# Side-chain swaps in an antibody Fv against a nuclear transport factor 2 family protein

The target is a nuclear transport factor 2 family protein from Streptomycetaceae, possibly a single domain of it. The site spans its N-terminal loop, the helix that follows and neighbouring strand residues.

Target sequence: MPPPGSGPAADPLIQQALDQASTRDLPADEEQRLLDLGRTAWLGETAGYSQVRIQAATARRDNTPAVDPHAQHPLRAVVRLVWAGADPAGTFLDGRTATVTFAQNGDRSWTRIS

Starting Fv: VH: QVQLKESGPGLVAPSQSLSITCTVSGFSLTQYAVNWVRQPPGKGLEWLGMILYAGLTLYNSALKSRLSISKDNSKSQVFLKMNSLHTDDTARYYCARLSNGAFDYWGQGTTLTVSS VL: DIQMTQSPASLSASVGETVTITCRASGNIKNILAWYQQKQGKSPQLLVYYADKLADGVPSRFSGSGSGTQYSLKINSLQPEDFGSYYCQHSLRAPFTFGGGTKLEIK

In silico complex, binder last:
């Protein structure tokens, strides 16, 4: 059984820490959709890694000001992830971090922007 | 072999800040969480907070406004900072490694006395 | 937050006796419960993790049991080196609260 400070046993503590690092500010259904989208988007970035697992994730509004002050700013969101995986050299690490950013389209769907 | 060792100032005046360093060996801070625990003289153990291997922190809510935990993975060091000290903060301060839902290795502890 | 209530606060016993220390959690901690021994002037040492699993090097006269909210540490055939303080702790979720401790004194 892996130690609670590593592997799957640590995932609830990592999720607790992510949850507490910022205040929920999205409707629950949008939050869940963004979490699903963020997981899918990041898993697509992990080509060449093995034993990949998302340990925890949060979705929050991104209130970063847009560069163009005259533009209407679409609703943005950030998905923060903590994940585990072995890199192509075979080094396995828990606790890797990632961020995926989305902008909401006019039909209320989300498009990844970074 | 796994070891943890705390290093701190010993004596500090009220209202000042505490800074304690936990130096670890025999394991990587990228694989294990480290916890801070204190024990006032003649009293029980009080959990202060932890830093997870991903760098995320959790704190005892009663102390959260005064506590900061950080680390330097390359130096194998974890840092505890506590602001606005009171005489009630007099205690022995320990760092400990979390494994299997428990603290399997502890440092020897370092004593902090807060006195005017 | 989950509170741990430990009893008794102090206990006197003779070498060779069997003693039991109990710990009650204010909510279900799903067997994520540890026991520590602390000898005078020393750091705590892990005895039991996950409620009933002995840490490496711990004598078999120590045993942990329990589930849900009720947990116990049993010491069979008490030895002189067993005197000291004992603490339970849960680590289901932060904060990782300790019981108030039990001071075990050898008659």
């Amino acid at each position: 059984m892996p130690p609670p400070g590593s592997g799957p046993a640590a995932d609830p503590l990592i999720q607790q820490a992510l949850d507490q690092a910022s205040t929920r500010d999205l409707p629950a259904d949008e939050e869940q959709r963004l979490l699903d989208l963020g997981r899918t988007a990041w898993l697509g970035e992990t080509a060449g890694y093995s034993q990949v697992r998302i340990q925890a994730a949060t979705a929050r509004r991104d209130n970063t000001p847009a560069v163009d002050p005259h533009a209407q700013h679409p609703l943005r969101a950030v998905v923060r992830l903590v994940w585990a995986g072995a890199d192509p050299a075979g080094t396995f690490l828990d606790g890797r971090t990632a961020t995926v950013t989305f902008a909401q389209n006019g039909d209320r769907s989300w498009t990844r922007i970074s | 072999q796994v070891q943890l060792k705390e290093s701190g100032p010993g004596l500090v005046a009220p209202s000042q800040s505490l800074s304690i360093t936990c130096t670890v060996s025999g394991f990587s801070l990228t694989q294990y969480a480290v916890n801070w625990v204190r024990q006032p003289p003649g009293k029980g153990l009080e959990w202060l907070g932890m830093i997870l291997y991903a760098g995320l922190t959790l704190y005892n809510s009663a102390l959260k406004s005064r506590l900061s935990i950080s680390k330097d993975n390359s130096k194998s060091q974890v840092f505890l900072k506590m602001n606005s000290l009171h005489t009630d903060d007099t205690a022995r301060y320990y760092c400990a490694r979390l494994s299997n839902g428990a603290f399997d290795y502890w440092g020897q502890g370092t004593t902090l006395t807060v006195s005017s | 937050d989950i509170q741990m209530t430990q009893s008794p606060a102090s206990l006197s016993a003779s070498v060779g006796e069997t003693v039991t220390i109990t710990c009650r959690a204010s909510g279900n901690i799903k067997n994520i419960l540890a026991w520590y021994q602390q000898k005078q002037g020393k750091s705590p040492q892990l005895l039991v993790y996950y409620a009933d699993k002995l840490a490496d090097g711990v004598p078999s006269r120590f045993s942990g049991s329990g589930s849900g909210t009720q947990y116990s540490l049993k010491i069979n055939s008490l030895q002189p080196e067993d005197f000291g303080s004992y603490y339970c702790q849960h680590s289901l979720r932060a904060p990782f609260t300790f019981g108030g401790g039990t001071k075990l004194e050898i008659k």

Nothing here has been made or tested; all structures and binding effects are predictions. Numbering runs sequentially along each chain rather than following an antibody scheme. Each mutant is built on, and compared with, the best design so far, called the working design.

## Heavy Q31N

Heavy Q31, in CDR-H1, grazes target G5 and S6. With Q31N, the predicted interaction is essentially undisturbed. The shorter amide brushes target P4 instead, and trading one marginal contact for another probably matters little. The starting Fv remains the working design.

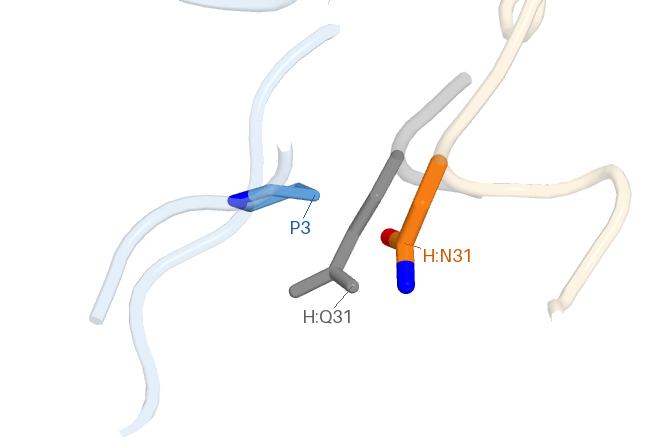
Heavy Q31N near target P3, with the old side chain gray, the new one orange and target residues blue. In every panel, a dashed line is a polar contact in that particular model; a bond that most other predictions lack is treated as absent in the text.

## Heavy Y53Q + L58I

Both positions lie in CDR-H2. Heavy Y53 rests against target S6, A10, I14, D94 and G95 and hydrogen-bonds to Q55, while heavy L58 covers target Q16 and A17. If this pair is engineered in, the target is expected to find the Fv a looser partner. The mutant cannot be placed reliably, so its contacts offer no explanation, and either swap could be responsible. Neither is kept.

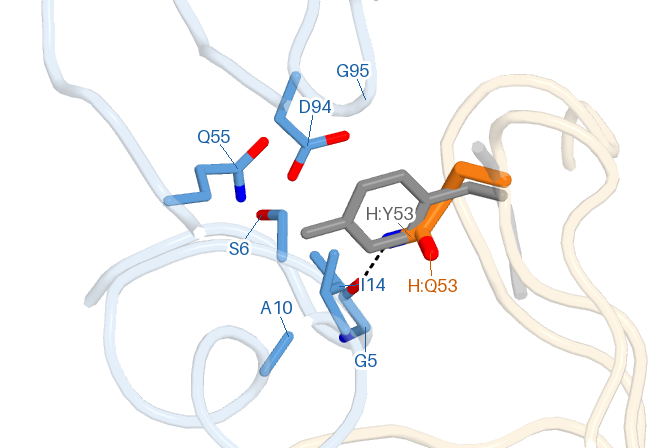
Heavy Y53Q among target S6, A10, I14, Q55, D94 and G95.

## Heavy G101Y + light Y50M

Neither heavy G101 in CDR-H3 nor light Y50 in CDR-L2 touches the target consistently. As far as predicted binding goes, the pair is neutral. Heavy Y101 reaches target A9 on the helix, while light M50 stays out of contact. The added contact brings no evident net benefit, and the working design stands.

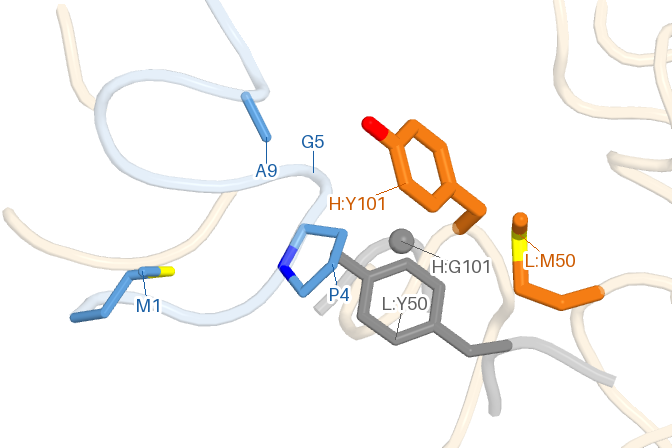
Heavy G101Y + light Y50M, with target M1, P4, G5 and A9.

## Heavy L56I

Heavy L56, in CDR-H2, lies against target A17 and L18. Following L56I, the modelled complex is much less stable. No trustworthy pose emerges to show why. Isoleucine is as hydrophobic as leucine but branches closer to the backbone, which may fit poorly in this version of the loop. Leucine stays.

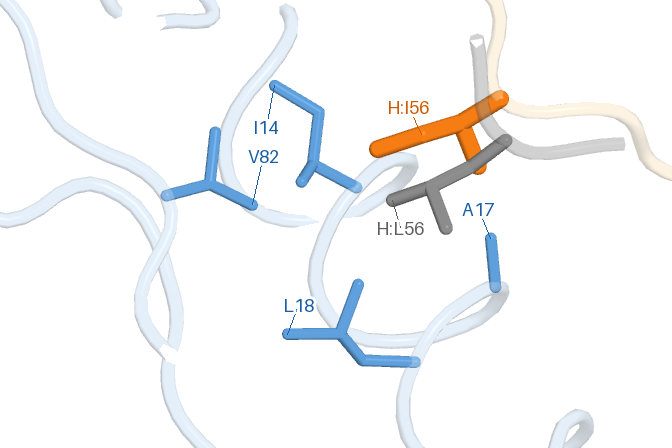
Heavy L56I beside target I14, A17, L18 and V82.

## Heavy L52F + S99E

Heavy L52, in CDR-H2, sits on target L13 and I14, and heavy S99, in CDR-H3, skims target P4 and G5. Due to these swaps, the predicted interaction is reinforced. Heavy F52 covers the same hydrophobic pair, and heavy E99 finds no lasting partner. Target Q20 gains a hydrogen bond from the heavy Y59 backbone and a contact with heavy K64, while heavy Y53 loses target I14 and Q55. The gain may come from this reseating, but neither swap can be credited alone. The mutant becomes the working design.

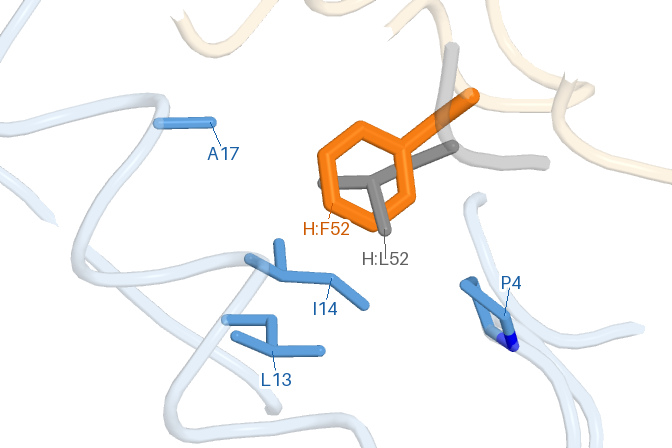
Heavy L52F with target P4, L13, I14 and A17.

## Heavy A33I + G101L

Heavy A33, in CDR-H1, and heavy G101 are small residues with no regular target contact. With both swaps built in, the target is predicted to find the Fv a tighter partner. Heavy L101 settles against target A9, heavy I33 grazes target S6 and A10, and heavy F52 extends to target A17. Heavy Y53 loses a hydrogen bond to target D94, and heavy A54 leaves target G95. Larger aliphatic side chains plausibly fill space beside the helix's small alanines, although their separate contributions are unknown. Both are carried forward.

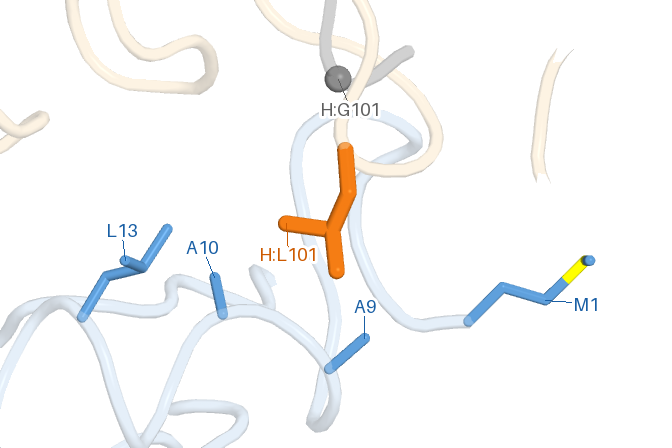
Heavy G101L with target M1, A9, A10 and L13.

## Heavy Y53V + L101G

Heavy Y53 now leans on target D94 and G95, and heavy L101 on target A9. For modelled binding, this pair is detrimental. The pose shifts, leaving heavy V53 just in reach of target D94 and heavy G101 brushing target P4. Heavy A54 and Y59 pick up target G95 and Q20, respectively, but apparently cannot make up for two smaller residues. The mutant is dropped.

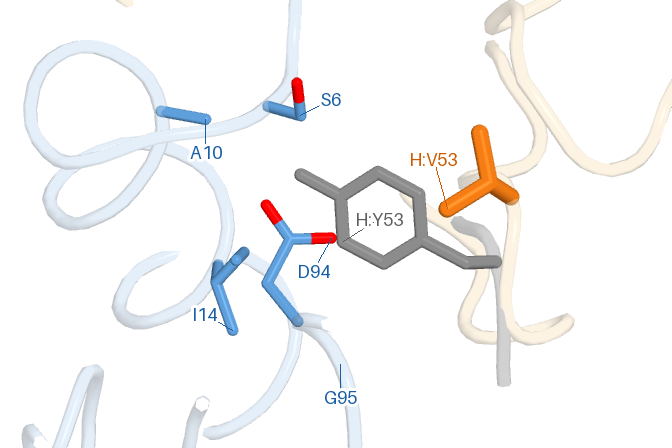
Heavy Y53V with target S6, A10, I14, D94 and G95.

## Heavy I33F + Y53V

Heavy I33 lightly touches target S6 and A10, and heavy Y53 lies against target D94 and G95. Following these swaps, the computed complex is about equally stable. Heavy F33 presses more fully on S6 and A10, heavy V53 only skims the strand, and heavy L101 adds target A10. Either the larger ring offsets the lost tyrosine, or Y53V costs little and L101G drove the previous decline. The working design is unchanged.

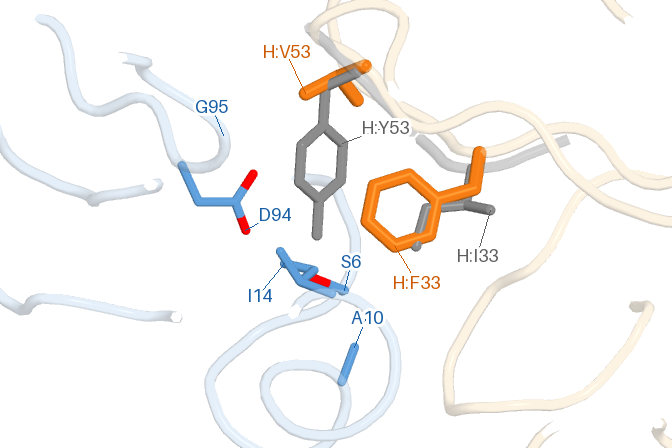
Heavy I33F + Y53V with target S6, A10, I14, D94 and G95.

## Heavy E99S + L101G

Heavy E99 grazes target P4 and G5 in the working design, and heavy L101 contacts target A9. Due to these two reversions, the predicted interaction is badly undermined. Heavy S99 brushes target G5 and S6, and heavy G101 makes only faint contact with target S6 and A9. Both mutants containing L101G fare worse, which points to the leucine's packing, though E99 may also matter. E99 and L101 stay.

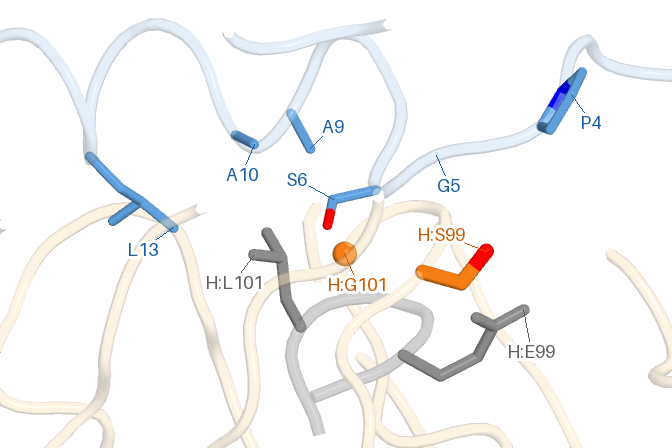
Heavy E99S + L101G with target P4, G5, S6, A9, A10 and L13.

## Heavy L56I + T57V

Heavy L56 covers target A17 and L18, and its neighbour T57 skims target A17 and Q20. If both swaps are introduced, the target is expected to find the Fv a largely unchanged partner. Heavy I56 contacts target V82 on a strand, while V57 remains peripheral. Heavy A54, L58 and Y59 gain target G95, L13 and Q20, respectively. Isoleucine is tolerated this time, perhaps because V57 or the swaps already adopted let it reach another hydrophobic surface. The pair is not kept.

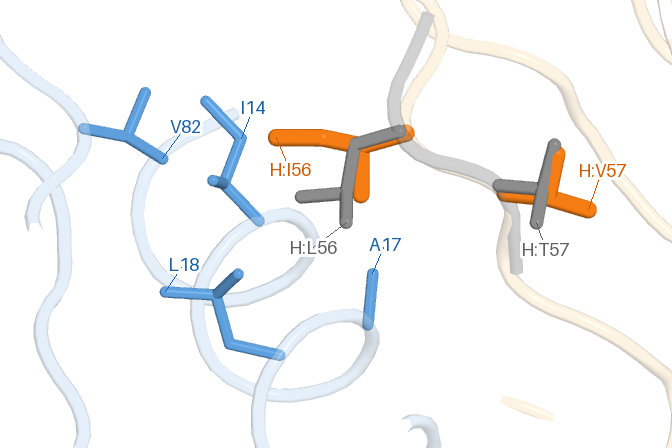
Heavy L56I + T57V with target I14, A17, L18 and V82.

## Heavy T57F

Heavy T57 has only glancing contact with target A17 and Q20. As far as computed binding goes, T57F is neutral. The ring merely brushes A17. Heavy Q31 and Y32 gain hydrogen bonds to the backbone of target S6 and G5, respectively, while heavy Y59 and K64 release target Q20. Gains at one end of the site may balance losses at the other. Threonine is retained.

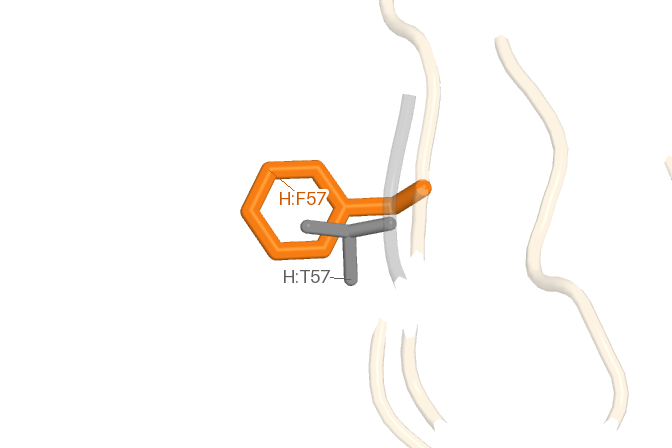
Heavy T57F, with no target residue near enough to be drawn.

## Heavy Y53Q

The heavy Y53 ring rests on target D94 and G95. Following Y53Q, the complex is predicted to be about as stable as before. The glutamine amide hydrogen-bonds to D94, and heavy L58 gains target L13. A polar contact seems able to replace ring packing here, so the earlier loss with Y53Q + L58I may reflect L58I or the different background. The working design keeps tyrosine.

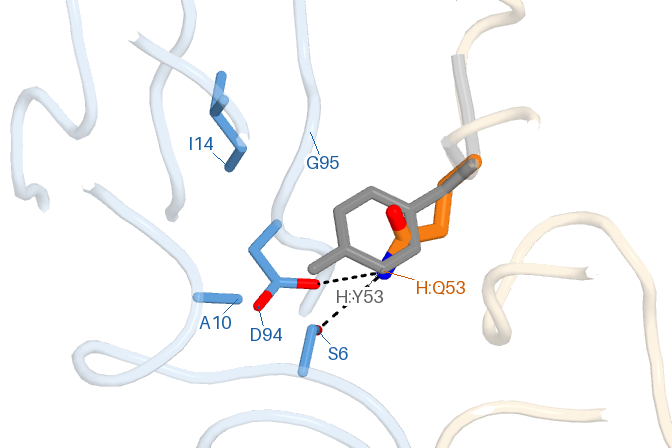
Heavy Y53Q with target S6, A10, I14, D94 and G95.

## Heavy Q31S + L101K

Heavy Q31 lies against target P3, and heavy L101 against target A9. Due to this pair, the modelled interaction is severely weakened. Heavy S31 only grazes target P3 and P4, and heavy K101 hydrogen-bonds to the A9 backbone. Heavy F52 loses target A17, although heavy Y53 and A54 gain target P3 and G95. A charged group is probably a poor substitute for leucine beside this nonpolar helix face, but Q31S may share the cost. Both are discarded.

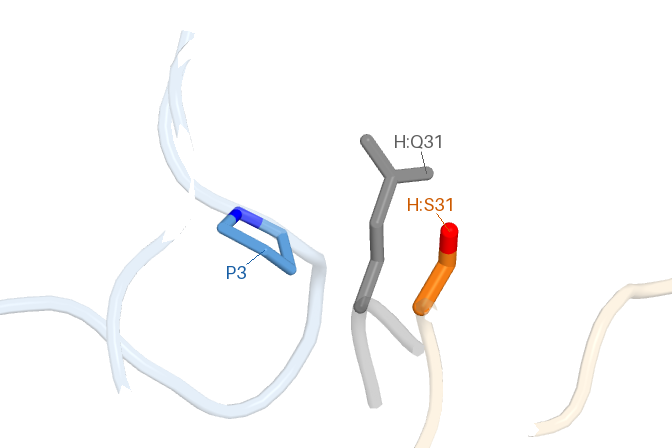
Heavy Q31S near target P3.

## Heavy F52L

Heavy F52 spans target L13, I14 and A17. If the original leucine is restored, the target is predicted to find the Fv a tighter partner. Heavy L52 keeps L13 and I14, and heavy L58, Y59 and K64 let go of target Q20. Heavy Q31 forms a backbone-to-backbone hydrogen bond with target S6, while heavy Y32 meets S6 and bonds to the target G5 backbone.

The smaller side chain may let the Fv settle toward the N-terminal loop. T57F produces a similar exchange without a gain, however, so those contacts are not the whole explanation. This mutant becomes the working design.

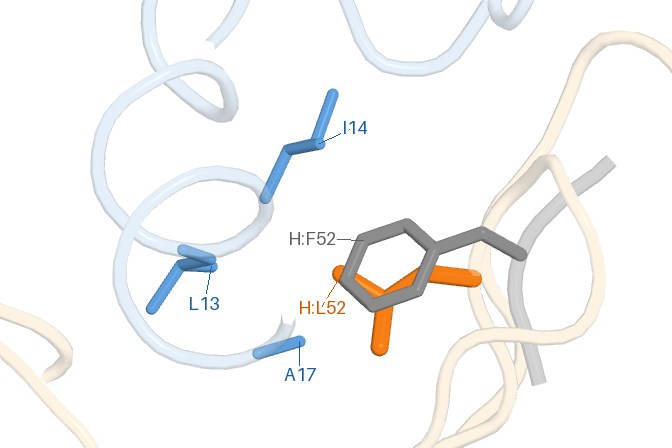
Heavy F52L against target L13, I14 and A17.

## Heavy Y53L + L98S

Heavy Y53 contacts target I14, D94 and G95, and the backbone of heavy L98, in CDR-H3, hydrogen-bonds to target S6. For predicted binding, the pair is strongly detrimental. Heavy L53 retains only D94, and heavy S98 disengages. The hydrogen bonds from heavy Q31 and Y32 to the target loop disappear as the Q20 contacts return. Since position 53 tolerates other swaps, L98 may help hold the binder's loops in place, though the effects are not separated. Neither swap is kept.

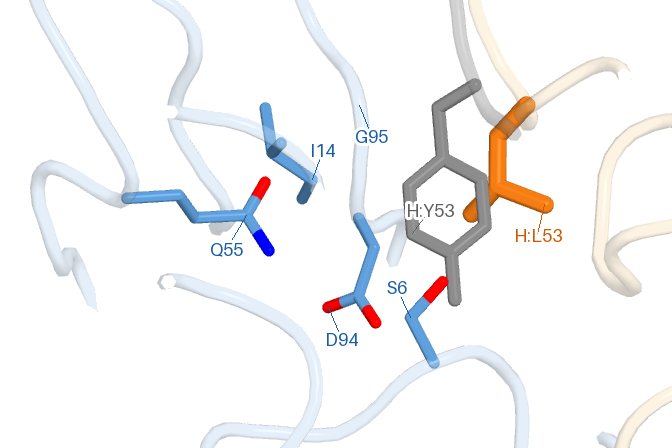
Heavy Y53L with target S6, I14, Q55, D94 and G95.

## Light S91Y

Light S91, in CDR-L3, just reaches target L13. Following S91Y, the computed complex is far less stable. The tyrosine does lie against L13, and the Q20 contacts reappear. However, heavy Y32 and N100 lose their hold on target S6, and heavy L56 leaves target A17. The bulky ring probably wedges into an already well-filled region and displaces the heavy chain. Serine stays.

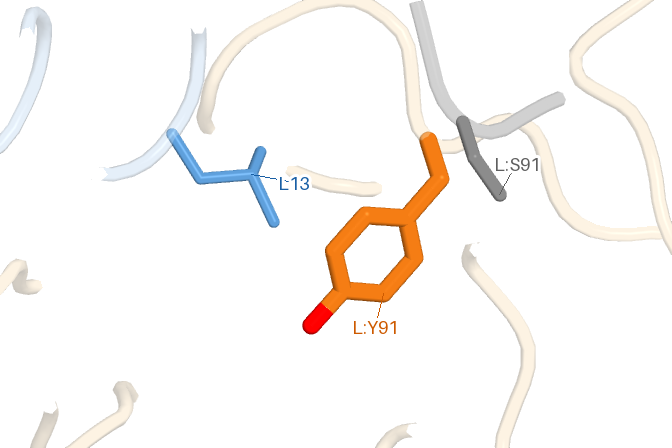
Light S91Y beside target L13.

## Heavy Q31Y + Y32N

Heavy Q31 pairs its backbone with that of target S6. Heavy Y32 lies along target P4, G5 and S6 and hydrogen-bonds to the G5 backbone. Due to these swaps, the predicted interaction is undermined. Heavy Y31 contacts target L93, and heavy N32 has no stable partner. Heavy I33 loses target S6 and heavy M50 loses target L13, although heavy Y53 gains a hydrogen bond to target D94. Moving the aromatic ring one position along appears to loosen the grip on the loop. The working design stands.

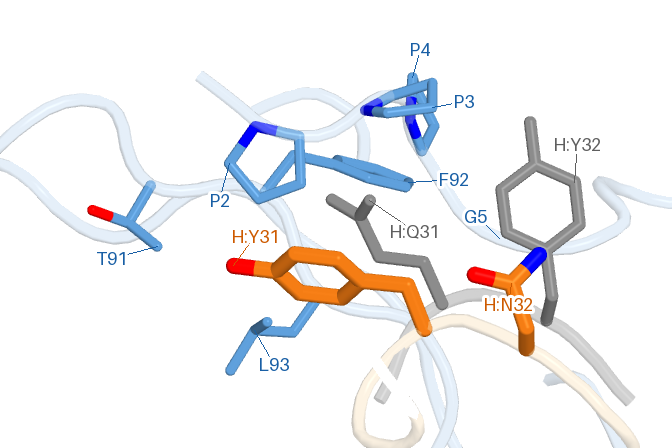
Heavy Q31Y + Y32N with target P3, P4, G5, F92 and L93.

## The resulting design

The best design overall is the one reached with heavy F52L, and it differs from the start by heavy A33I + S99E + G101L. Its predicted binding is far better than that of the starting Fv, and its interface is modelled with confidence.

Final Fv: VH: QVQLKESGPGLVAPSQSLSITCTVSGFSLTQYIVNWVRQPPGKGLEWLGMILYAGLTLYNSALKSRLSISKDNSKSQVFLKMNSLHTDDTARYYCARLENLAFDYWGQGTTLTVSS VL: DIQMTQSPASLSASVGETVTITCRASGNIKNILAWYQQKQGKSPQLLVYYADKLADGVPSRFSGSGSGTQYSLKINSLQPEDFGSYYCQHSLRAPFTFGGGTKLEIK

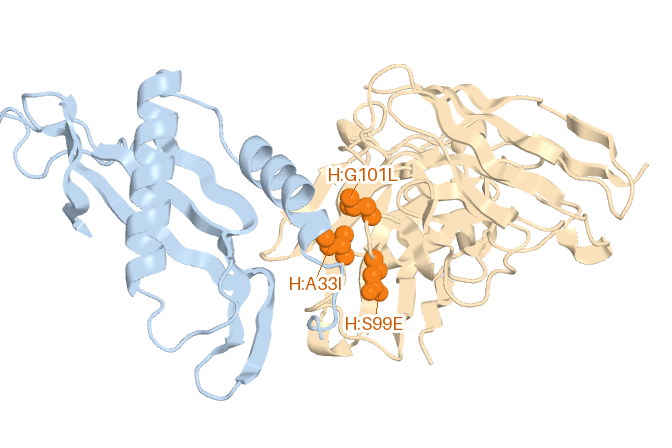
The whole final complex, with the target pale blue, the binder pale orange and side chains that differ from the start as orange spheres.

## What this target wants from a binder

The predictions favor hydrophobic cover of the target helix, largely by leucines. Heavy L101 meets target A9 and L13, heavy L52 meets L13 and I14, heavy L56 meets A17 and L18, and heavy L58 meets L13, Q16 and A17. Heavy M50 and light F96 complete the cluster around target L13, and the light A94 backbone bonds to target Q16.

They also favor a close grip on the N-terminal loop. The backbones of heavy Q31, I33, L98 and N100 hydrogen-bond to target S6, and the heavy Y32 ring lies along target P4 to S6. Heavy E99 is worth retaining, although its contacts reveal no clear role. Heavy positions 53 and 57 are more forgiving, and contact with target Q20 appears dispensable.

The models argue against tyrosine at light 91 and, once heavy I33 and L101 are present, against phenylalanine at heavy 52. Isoleucine at heavy 56 is risky and depends on its surroundings. Glycine or lysine at heavy 101, serine at heavy 98 and asparagine at heavy 32 are also best avoided, though each appears only alongside another swap.